Engineer: The site on our target, an OB domain-containing protein from Candidatus Thermoplasmatota, is mostly strands, with acidic and basic side chains beside aromatic and aliphatic ones. How does a nanobody cover the greasy parts while satisfying the charges between them?

The target sequence is: MTPLDEARGEPLTVGGEVVEVWEKGERLFARLRDDSGEGILVLEGSDRLAAQISGLRPGRRVLLIGVSVSESRGTRWIRLGKWGMIRFTD

The starting nanobody is: QVQLVESGGGLVQAGGSLRLSCAASGIIFSNASMAWYRQDPGKQRALVARITTYGNTNYDDSVKGRFTISRDNAKNTVHLQMNSLKPEDTAVYYCNAFDLVDLESYWGQGTQVTVSS

A model of the two together, with the target as the first chain:
């Protein structure tokens, strides 16, 4: 598992606590925190719906498998890859 | 035009307290997730505390129980009450706003905190 402050590229596994969840347009966003830093998970389409059905909300702990991570203007963005998945670990 | 203006930094003895303040303008403050970061020389900025749009707080483990983040949406301000200060708390502290609507991060200019032993 890659610490969020070291996370860049693909494929990665990252994990942490969900601290903030919000929607804009057709996308769902979740801010994740681990001991090293933060990142924002971006979900759309069936991944968004699956996450909502599974109860993605602040306070949950997750493991994100098969993600890509990029950084733009100080924000770390996390996206599920083709075979990426969210596992709740709480 | 977004502006974040920090105040309240300075020199303090170990065991003392400081209250950092950040005044925000040019954003809809209730849409912003607010945070305090610190920067040590040669390092990336590190999260110290966050307060979300709904008021939930998160802290770096090194400051839990000593620092308190709070926000006043009526005054468009965020504060960091820093108690029981230690020399290792010495850093430049930055106010950060992440606007959940425009998906952009905004930064203040930073305020120096120096804790003498």
């Amino acid at each position: 598992m890659t610490p969020l402050d070291e996370a860049r590229g693909e494929p990665l596994t990252v994990g942490g606590e969900v601290v903030e969840v919000w929607e804009k347009g057709e996308r769902l966003f979740a801010r994740l925190r681990d001991d090293s830093g933060e990142g924002i998970l971006v979900l759309e389409g069936s991944d968004r719906l699956a996450a909502q059905i599974s109860g993605l909300r602040p306070g949950r702990r997750v493991l994100l498998i098969g993600v890509s991570v990029s950084e733009s203007r100080g924000t770390r963005w996390i996206r599920l890859g083709k075979w990426g998945m969210i596992r709740f670990t709480d | 035009q977004v502006q974040l203006v920090e105040s309240g930094g300075g020199l303090v003895q170990a065991g003392g307290s400081l209250r950092l303040s950040c005044a925000a303008s040019g954003i809809i403050f209730s849409n912003a997730s607010m945070a305090w970061y610190r920067q040590d020389p040669g390092k990336q900025r590190a999260l110290v505390a966050r307060i979300t749009t709904y008021g939930n707080t998160n802290y770096d483990d090194s400051v839990k129980g000593r620092f308190t983040i709070s926000r006043d949406n009526a005054k468009n301000t965020v504060h960091l009450q820093m108690n029981s200060l230690k020399p290792e708390d010495t850093a430049v502290y930055y106010c950060n706003a992440f606007d959940l609507v425009d998906l952009e991060s905004y930064w203040g200019q930073g305020t120096q905190v120096t804790v003498s032993s």

Analyst: Every structure, gain and loss discussed here is a computational estimate, not a measurement. Numbering runs sequentially along each chain, without an antibody scheme. The binder's CDR3 lays F98, L100 and L103 around target W22, and its E104 pairs with target R73. S33 in CDR1 and T52 in CDR2 meet target E20, while other CDR2 residues reach target V19, R31, R33 and E38.

Engineer: The first trial is R50Q/Y59E, in CDR2. R50 forms a salt bridge with target E38 but lies against the like-charged target R31, and Y59 makes a backbone hydrogen bond to target R33. Is the variant predicted to bind more tightly than the starting design?

Analyst: No, far less tightly, and it has no reliable pose. Losing the salt bridge may cost more than relieving the repulsion gains, though the added acid could also be responsible.

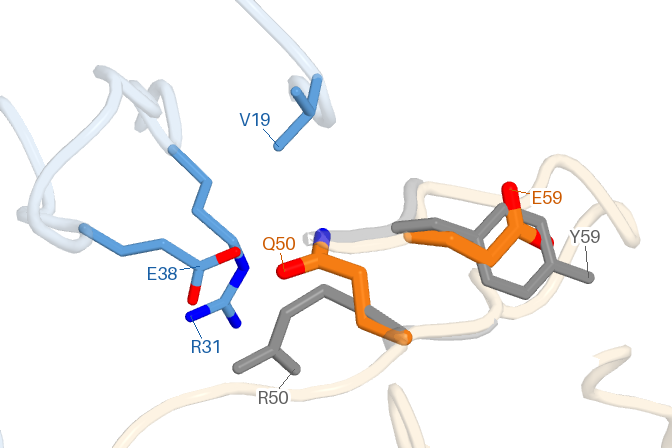
R50Q/Y59E is overlaid on the earlier pose near target V19, R31 and E38, with old side chains gray, new ones orange and target residues blue. Dashes in these pictures mark polar contacts in a single prediction; only those that persist from model to model count as bonds in the text.

Engineer: T53 in CDR2 only grazes target E20, as D102 in CDR3 does target K24. Would you expect T53P/D102N to help the binder engage?

Analyst: No, it should hinder engagement severely. No dependable placement emerges. Proline may distort CDR2, or neutralizing D102 may remove an attraction to the target lysine.

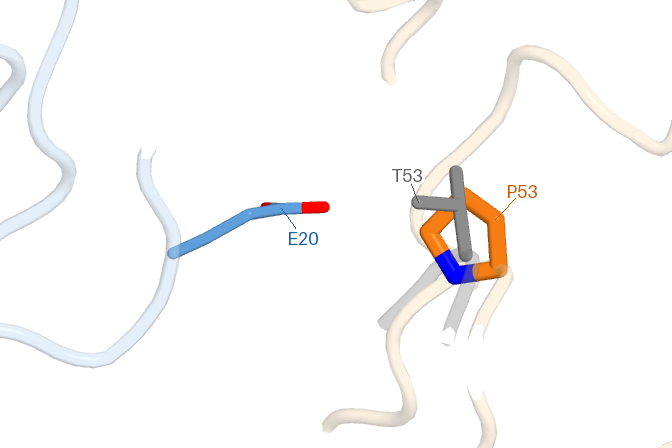
T53P is overlaid on the earlier pose beside target E20.

Engineer: With T53Y alone, at that same glancing contact with target E20, is predicted binding tighter or looser than at the start?

Analyst: Much looser, with the binding geometry unresolved. So slight a contact hardly explains this, although a large ring may not fit where threonine does.

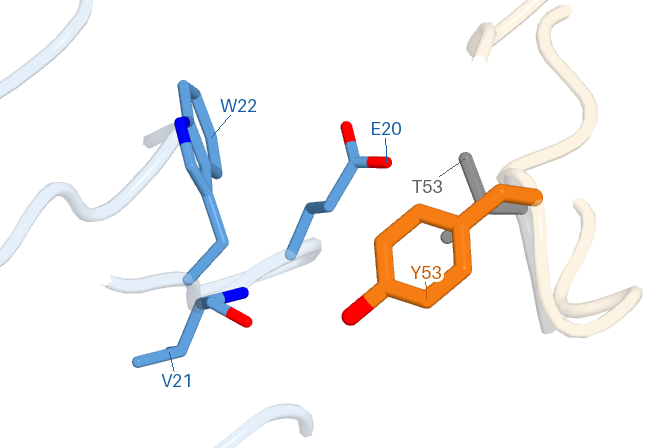
T53Y is superimposed on the earlier pose with target E20, V21 and W22.

Engineer: Consider T52Y/D102Y. T52 rests against target E20, and D102 brushes target K24. Does it raise, lower or preserve predicted binding?

Analyst: It lowers it sharply, leaving no trustworthy contacts to inspect. Tyrosine could crowd the area around target E20, but the lost charge at binder position 102 is another candidate.

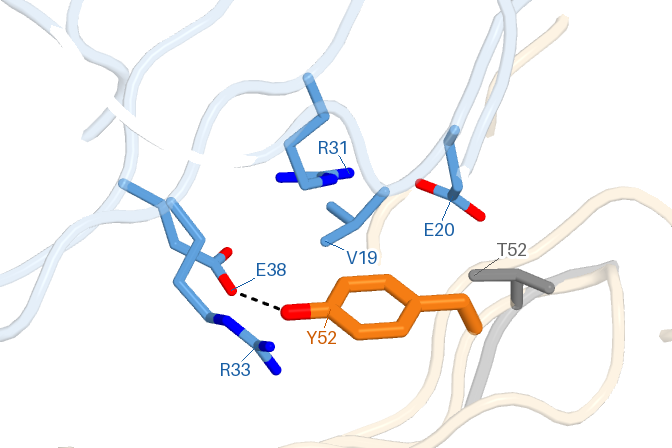
T52Y is shown with target V19, E20, R31, R33 and E38.

Engineer: Assume N58R/D102E is introduced, changing the CDR2 asparagine that lies on target V19 and the aspartate near target K24. Is binding predicted to drop?

Analyst: Yes, it is predicted to drop steeply, and the pose becomes uncertain. Glutamate keeps the charge, so I suspect the new arginine, which would sit near target R33. Neither substitution is isolated, however.

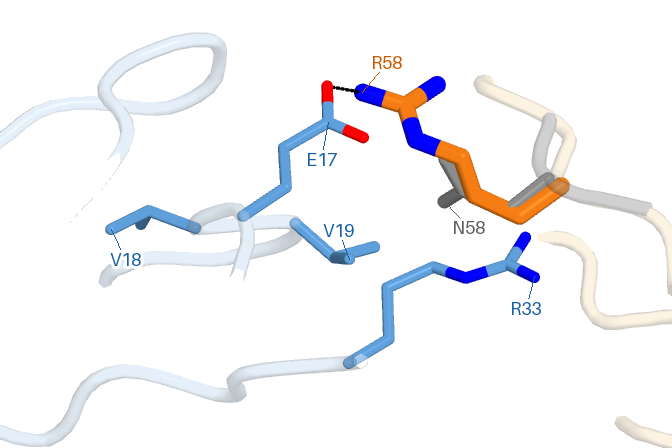
N58R is shown with target E17, V18, V19 and R33.

Engineer: V101 in CDR3 makes a backbone hydrogen bond to target K24. What consequence does V101Y have?

Analyst: Computed binding becomes much weaker, with no convincing bound arrangement. A backbone bond needs no particular side chain, so the contact doesn't explain it. Perhaps tyrosine alters the loop's shape.

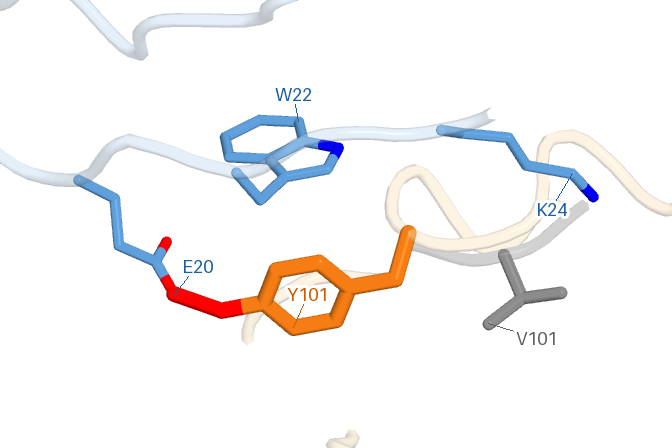
V101Y appears with target E20, W22 and K24.

Engineer: N56 in CDR2 just reaches target P58. Is the N56L variant predicted to bind more tightly than the starting design?

Analyst: Yes, more tightly. Leucine settles against target P58, probably because the proline's nonpolar ring suits a hydrocarbon better than an amide. This becomes the best design so far, and N56L is carried forward.

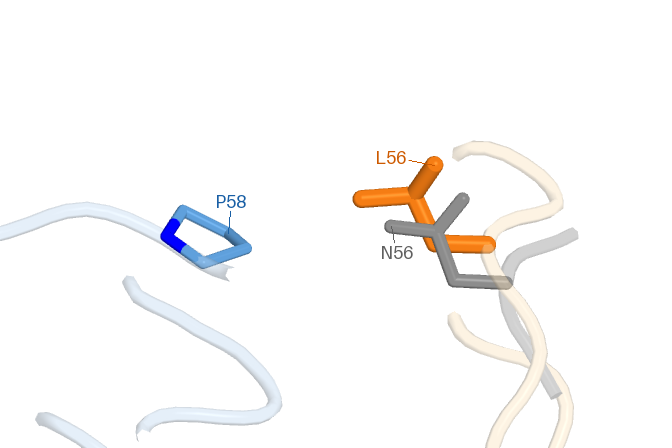
N56L appears beside target P58.

Engineer: In that design, binder S33 hydrogen-bonds to target E20, and L103 lies against target W22, F29 and W77. Would you expect S33A/L103M to help?

Analyst: No, it should hinder engagement greatly, and the binder cannot be placed with confidence. Alanine lacks the hydroxyl that bonds to the glutamate, a plausible cause, though the more flexible methionine may contribute.

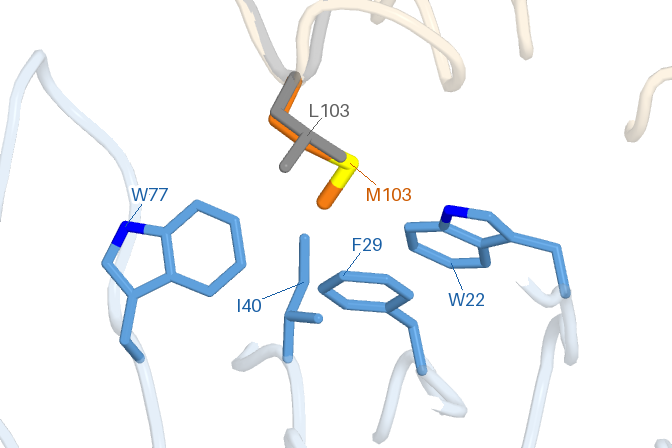
L103M is overlaid on the earlier pose among target W22, F29, I40 and W77.

Engineer: Binder N58 now hydrogen-bonds to target E17 and R33 besides touching V19, while S105 in CDR3 has no lasting contact. Does N58F/S105A bind more tightly or more loosely than the best design so far?

Analyst: More tightly, by prediction. F58 lies against target V19 and R33, and A105 grazes target T75. Binder L103 gains target K24 and loses W77, while L100 loses target E20. A ring covering the valine and the arginine's hydrocarbon stem may outweigh the lost hydrogen bonds, but the credit belongs to the pair. Both substitutions are kept.

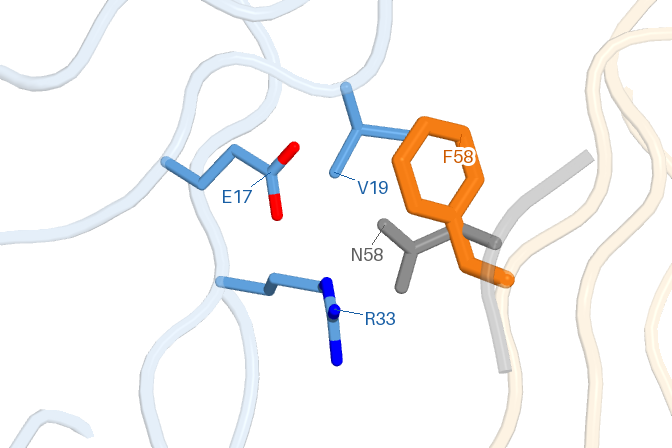
N58F is shown with target E17, V19 and R33.

Engineer: Consider Y54A/F58Y, both in CDR2. Y54 has no consistent partner, and F58 covers target V19 and R33. Does this raise, lower or preserve modelled binding?

Analyst: It raises it. Y58 keeps both contacts and adds a hydrogen bond to the backbone of target V19, while A54 also lacks a partner. The new hydroxyl is the likely reason, although removing the ring at 54 could help indirectly. Both join the best design so far.

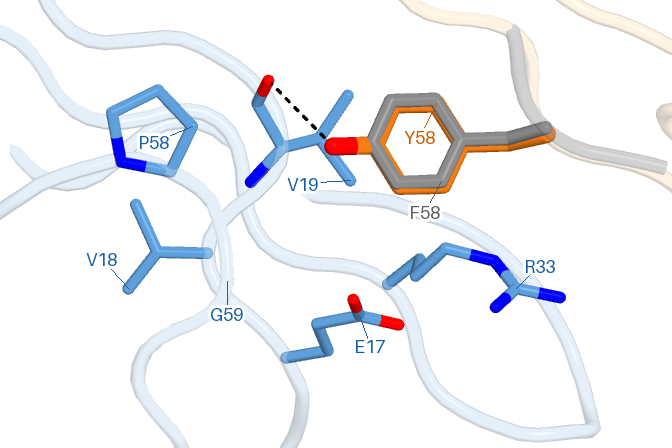
F58Y is shown with target E17, V18, V19, R33, P58 and G59.

Engineer: L103 sits against target W22, K24 and F29. If L103W is introduced, is binding predicted to drop?

Analyst: Yes, the predicted drop is large, and no clear pose remains. Although the target patch is aromatic, tryptophan is probably too bulky for the space leucine fills.

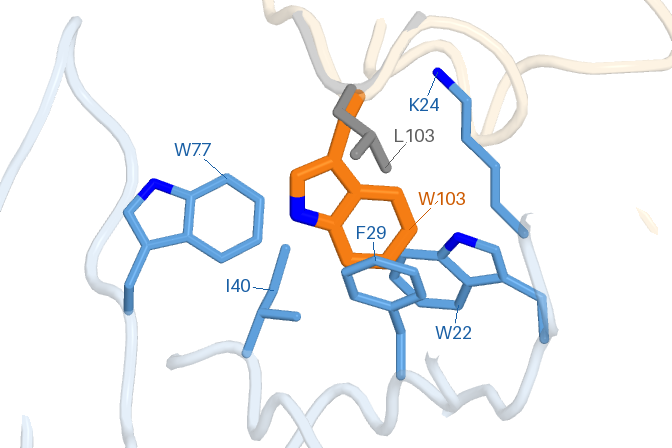
L103W is superimposed on the earlier pose among target W22, K24, F29, I40 and W77.

Engineer: V101 has its backbone bond to target K24, and D102 lightly touches that lysine. What consequence does V101G/D102N have?

Analyst: Predicted binding becomes far weaker, and the interface is undefined. Glycine may loosen CDR3, and asparagine removes a charge near the lysine. The two effects can't be separated here.

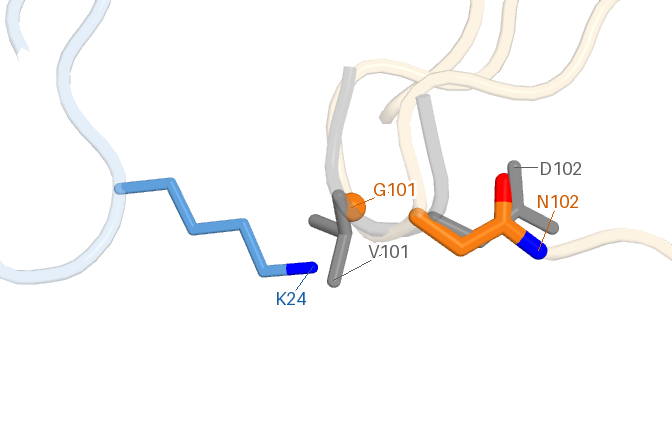
V101G/D102N is overlaid on the earlier pose beside target K24.

Engineer: Y59P/L103Y changes the residue whose backbone bonds to target R33 and the leucine on target W22, K24 and F29. Is it predicted to bind more tightly than the best design so far?

Analyst: No, less tightly. P59 retains the backbone bond, and Y103 touches target K24, F29 and W77 but no longer W22. That lost contact may be the cost, though proline could also strain its strand.

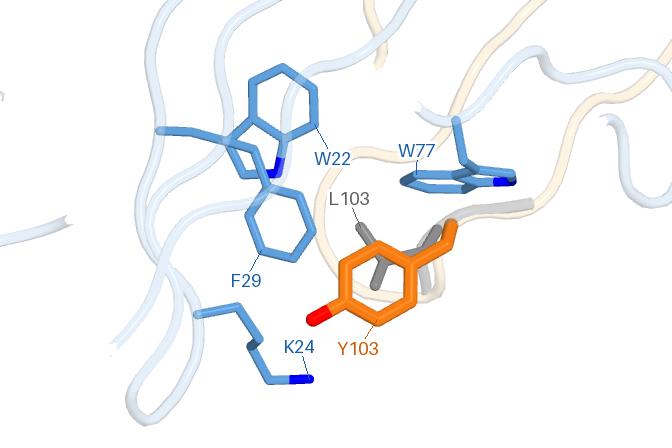
L103Y appears with target W22, K24, F29 and W77.

Engineer: Would you expect S33D/L103F to help? It replaces the serine bonded to target E20 and that same leucine on the aromatic patch.

Analyst: No, it should hinder engagement badly, and no credible pose appears. Aspartate would put a negative charge beside target E20, so repulsion is likely. Phenylalanine may also fit less well than leucine.

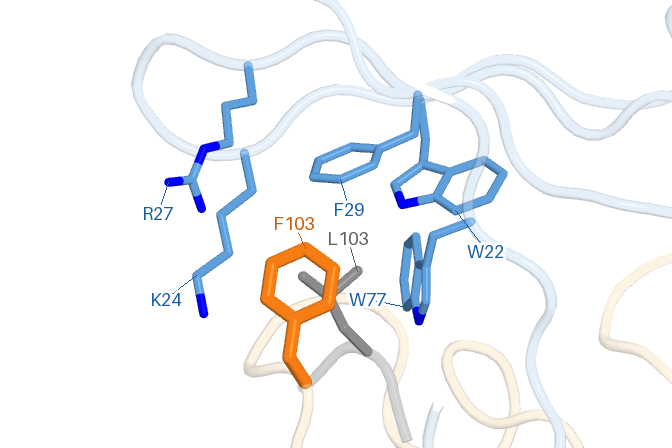
L103F appears with target W22, K24, R27, F29 and W77.

Engineer: T52 rests on target E20, and L103 on target W22, K24 and F29. Does T52R/L103D make predicted binding tighter or looser?

Analyst: Far looser, with no settled placement. Each new charge has an opposite one nearby on the target, but arginine may lack room, and aspartate is probably costly to bury against aromatic rings.

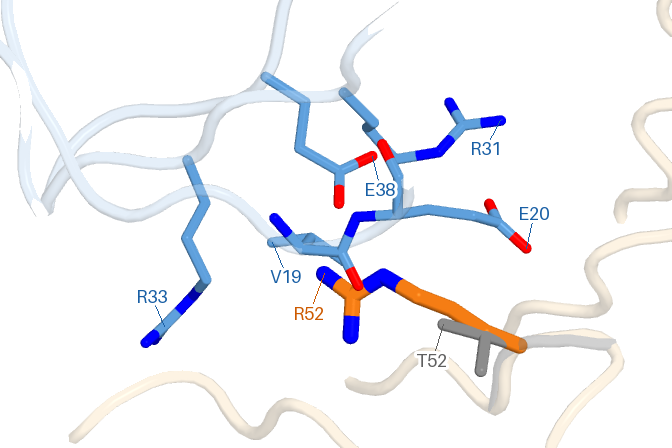
T52R is overlaid on the earlier pose with target V19, E20, R31, R33 and E38.

Engineer: Consider S33N alone, at the serine that hydrogen-bonds to target E20. Does it raise, lower or preserve computed binding?

Analyst: It lowers it greatly, and the new contacts can't be read reliably. Asparagine can donate hydrogen bonds too, so this position seems to depend on serine's small size and exact reach.

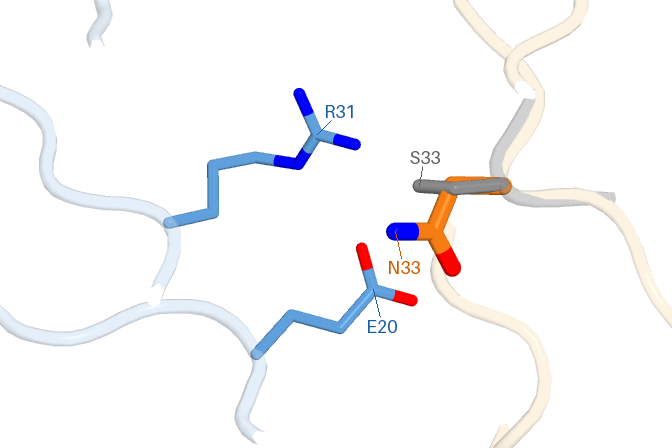
S33N is superimposed on the earlier pose near target E20 and R31.

Engineer: Assume S33F/L100F is introduced. S33 bonds to target E20, while L100 lies against target W22 and makes a backbone hydrogen bond to it. Is binding predicted to drop?

Analyst: Yes, it is predicted to fall a long way, without a well-defined complex. Phenylalanine at binder position 33 removes the hydroxyl and probably crowds the glutamate, so little can be concluded about L100F itself.

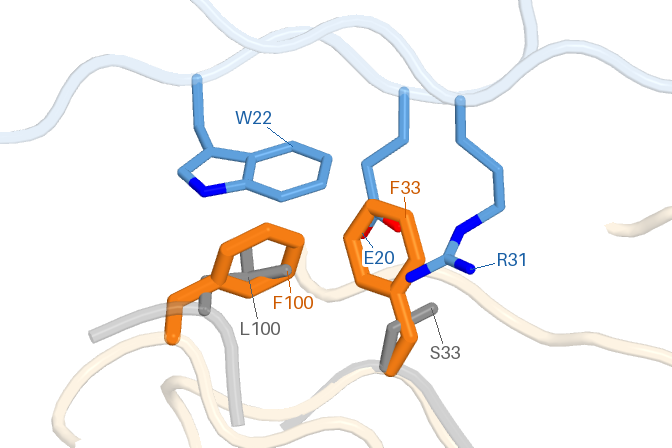
S33F/L100F is overlaid on the earlier pose with target E20, W22 and R31.

Engineer: What consequence does L100G/D102N have, given L100's hold on target W22 and D102's faint contact with target K24?

Analyst: Modelled binding becomes much weaker. G100 keeps the backbone bond, but neither it nor L103 now packs against target W22, and N102 has no persistent contact. Uncovering the tryptophan is a plausible cause, although D102N is never tried alone and may share the blame.

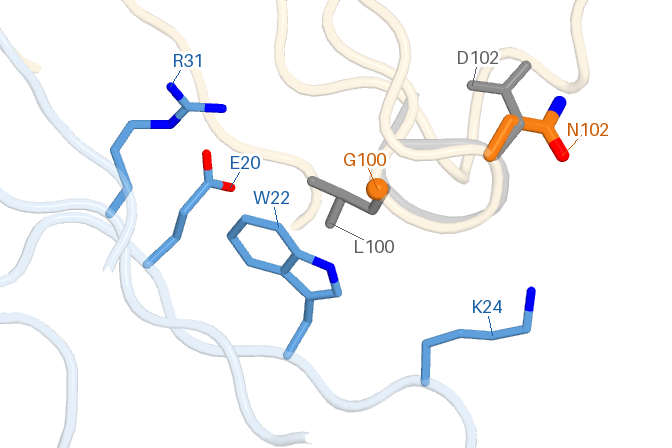
L100G/D102N is shown with target E20, W22, K24 and R31.

Engineer: Which design is best overall?

Analyst: The one carrying Y54A/N56L/N58Y/S105A. It is predicted to bind far better than the start, with a confidently modelled interface.

Its sequence is: QVQLVESGGGLVQAGGSLRLSCAASGIIFSNASMAWYRQDPGKQRALVARITTAGLTYYDDSVKGRFTISRDNAKNTVHLQMNSLKPEDTAVYYCNAFDLVDLEAYWGQGTQVTVSS

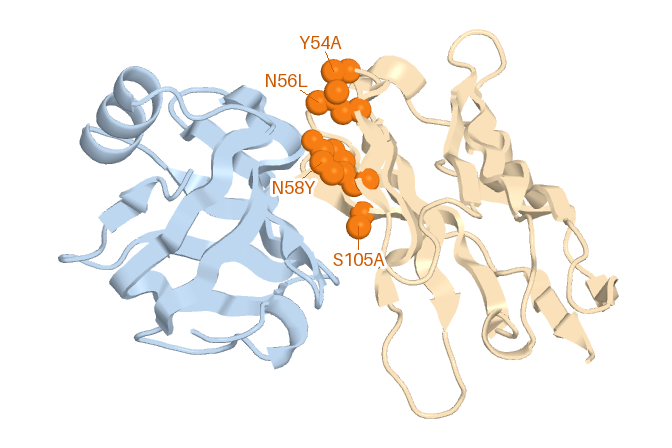
The whole final complex shows the target in pale blue and the binder in pale orange, with the side chains of Y54A/N56L/N58Y/S105A as orange spheres.

Engineer: What does this target want from a binder?

Analyst: The predictions favor more nonpolar coverage from CDR2: leucine at binder position 56 against target P58, and an aromatic at 58 over target V19 and R33, preferably tyrosine for its bond to the backbone. Only N56L is isolated as a gain, since the changes at 58 arrive with S105A and Y54A.

Around target E20, they favor the binder's small hydroxyl-bearing S33, T52 and T53. Around target W22, they favor keeping the leucines at 100 and 103, with V101 bonding through its backbone to target K24. The best design also retains F98 on that patch and salt bridges from R50 to target E38 and from E104 to target R73, although F98 and E104 are never varied.

The clearest things to avoid are larger side chains at binder positions 33, 53, 101 and 103, where single substitutions each cause a large predicted loss. Paired substitutions also caution against glycine in CDR3, removing R50 or D102, and adding a charge merely because the target has an opposite one nearby.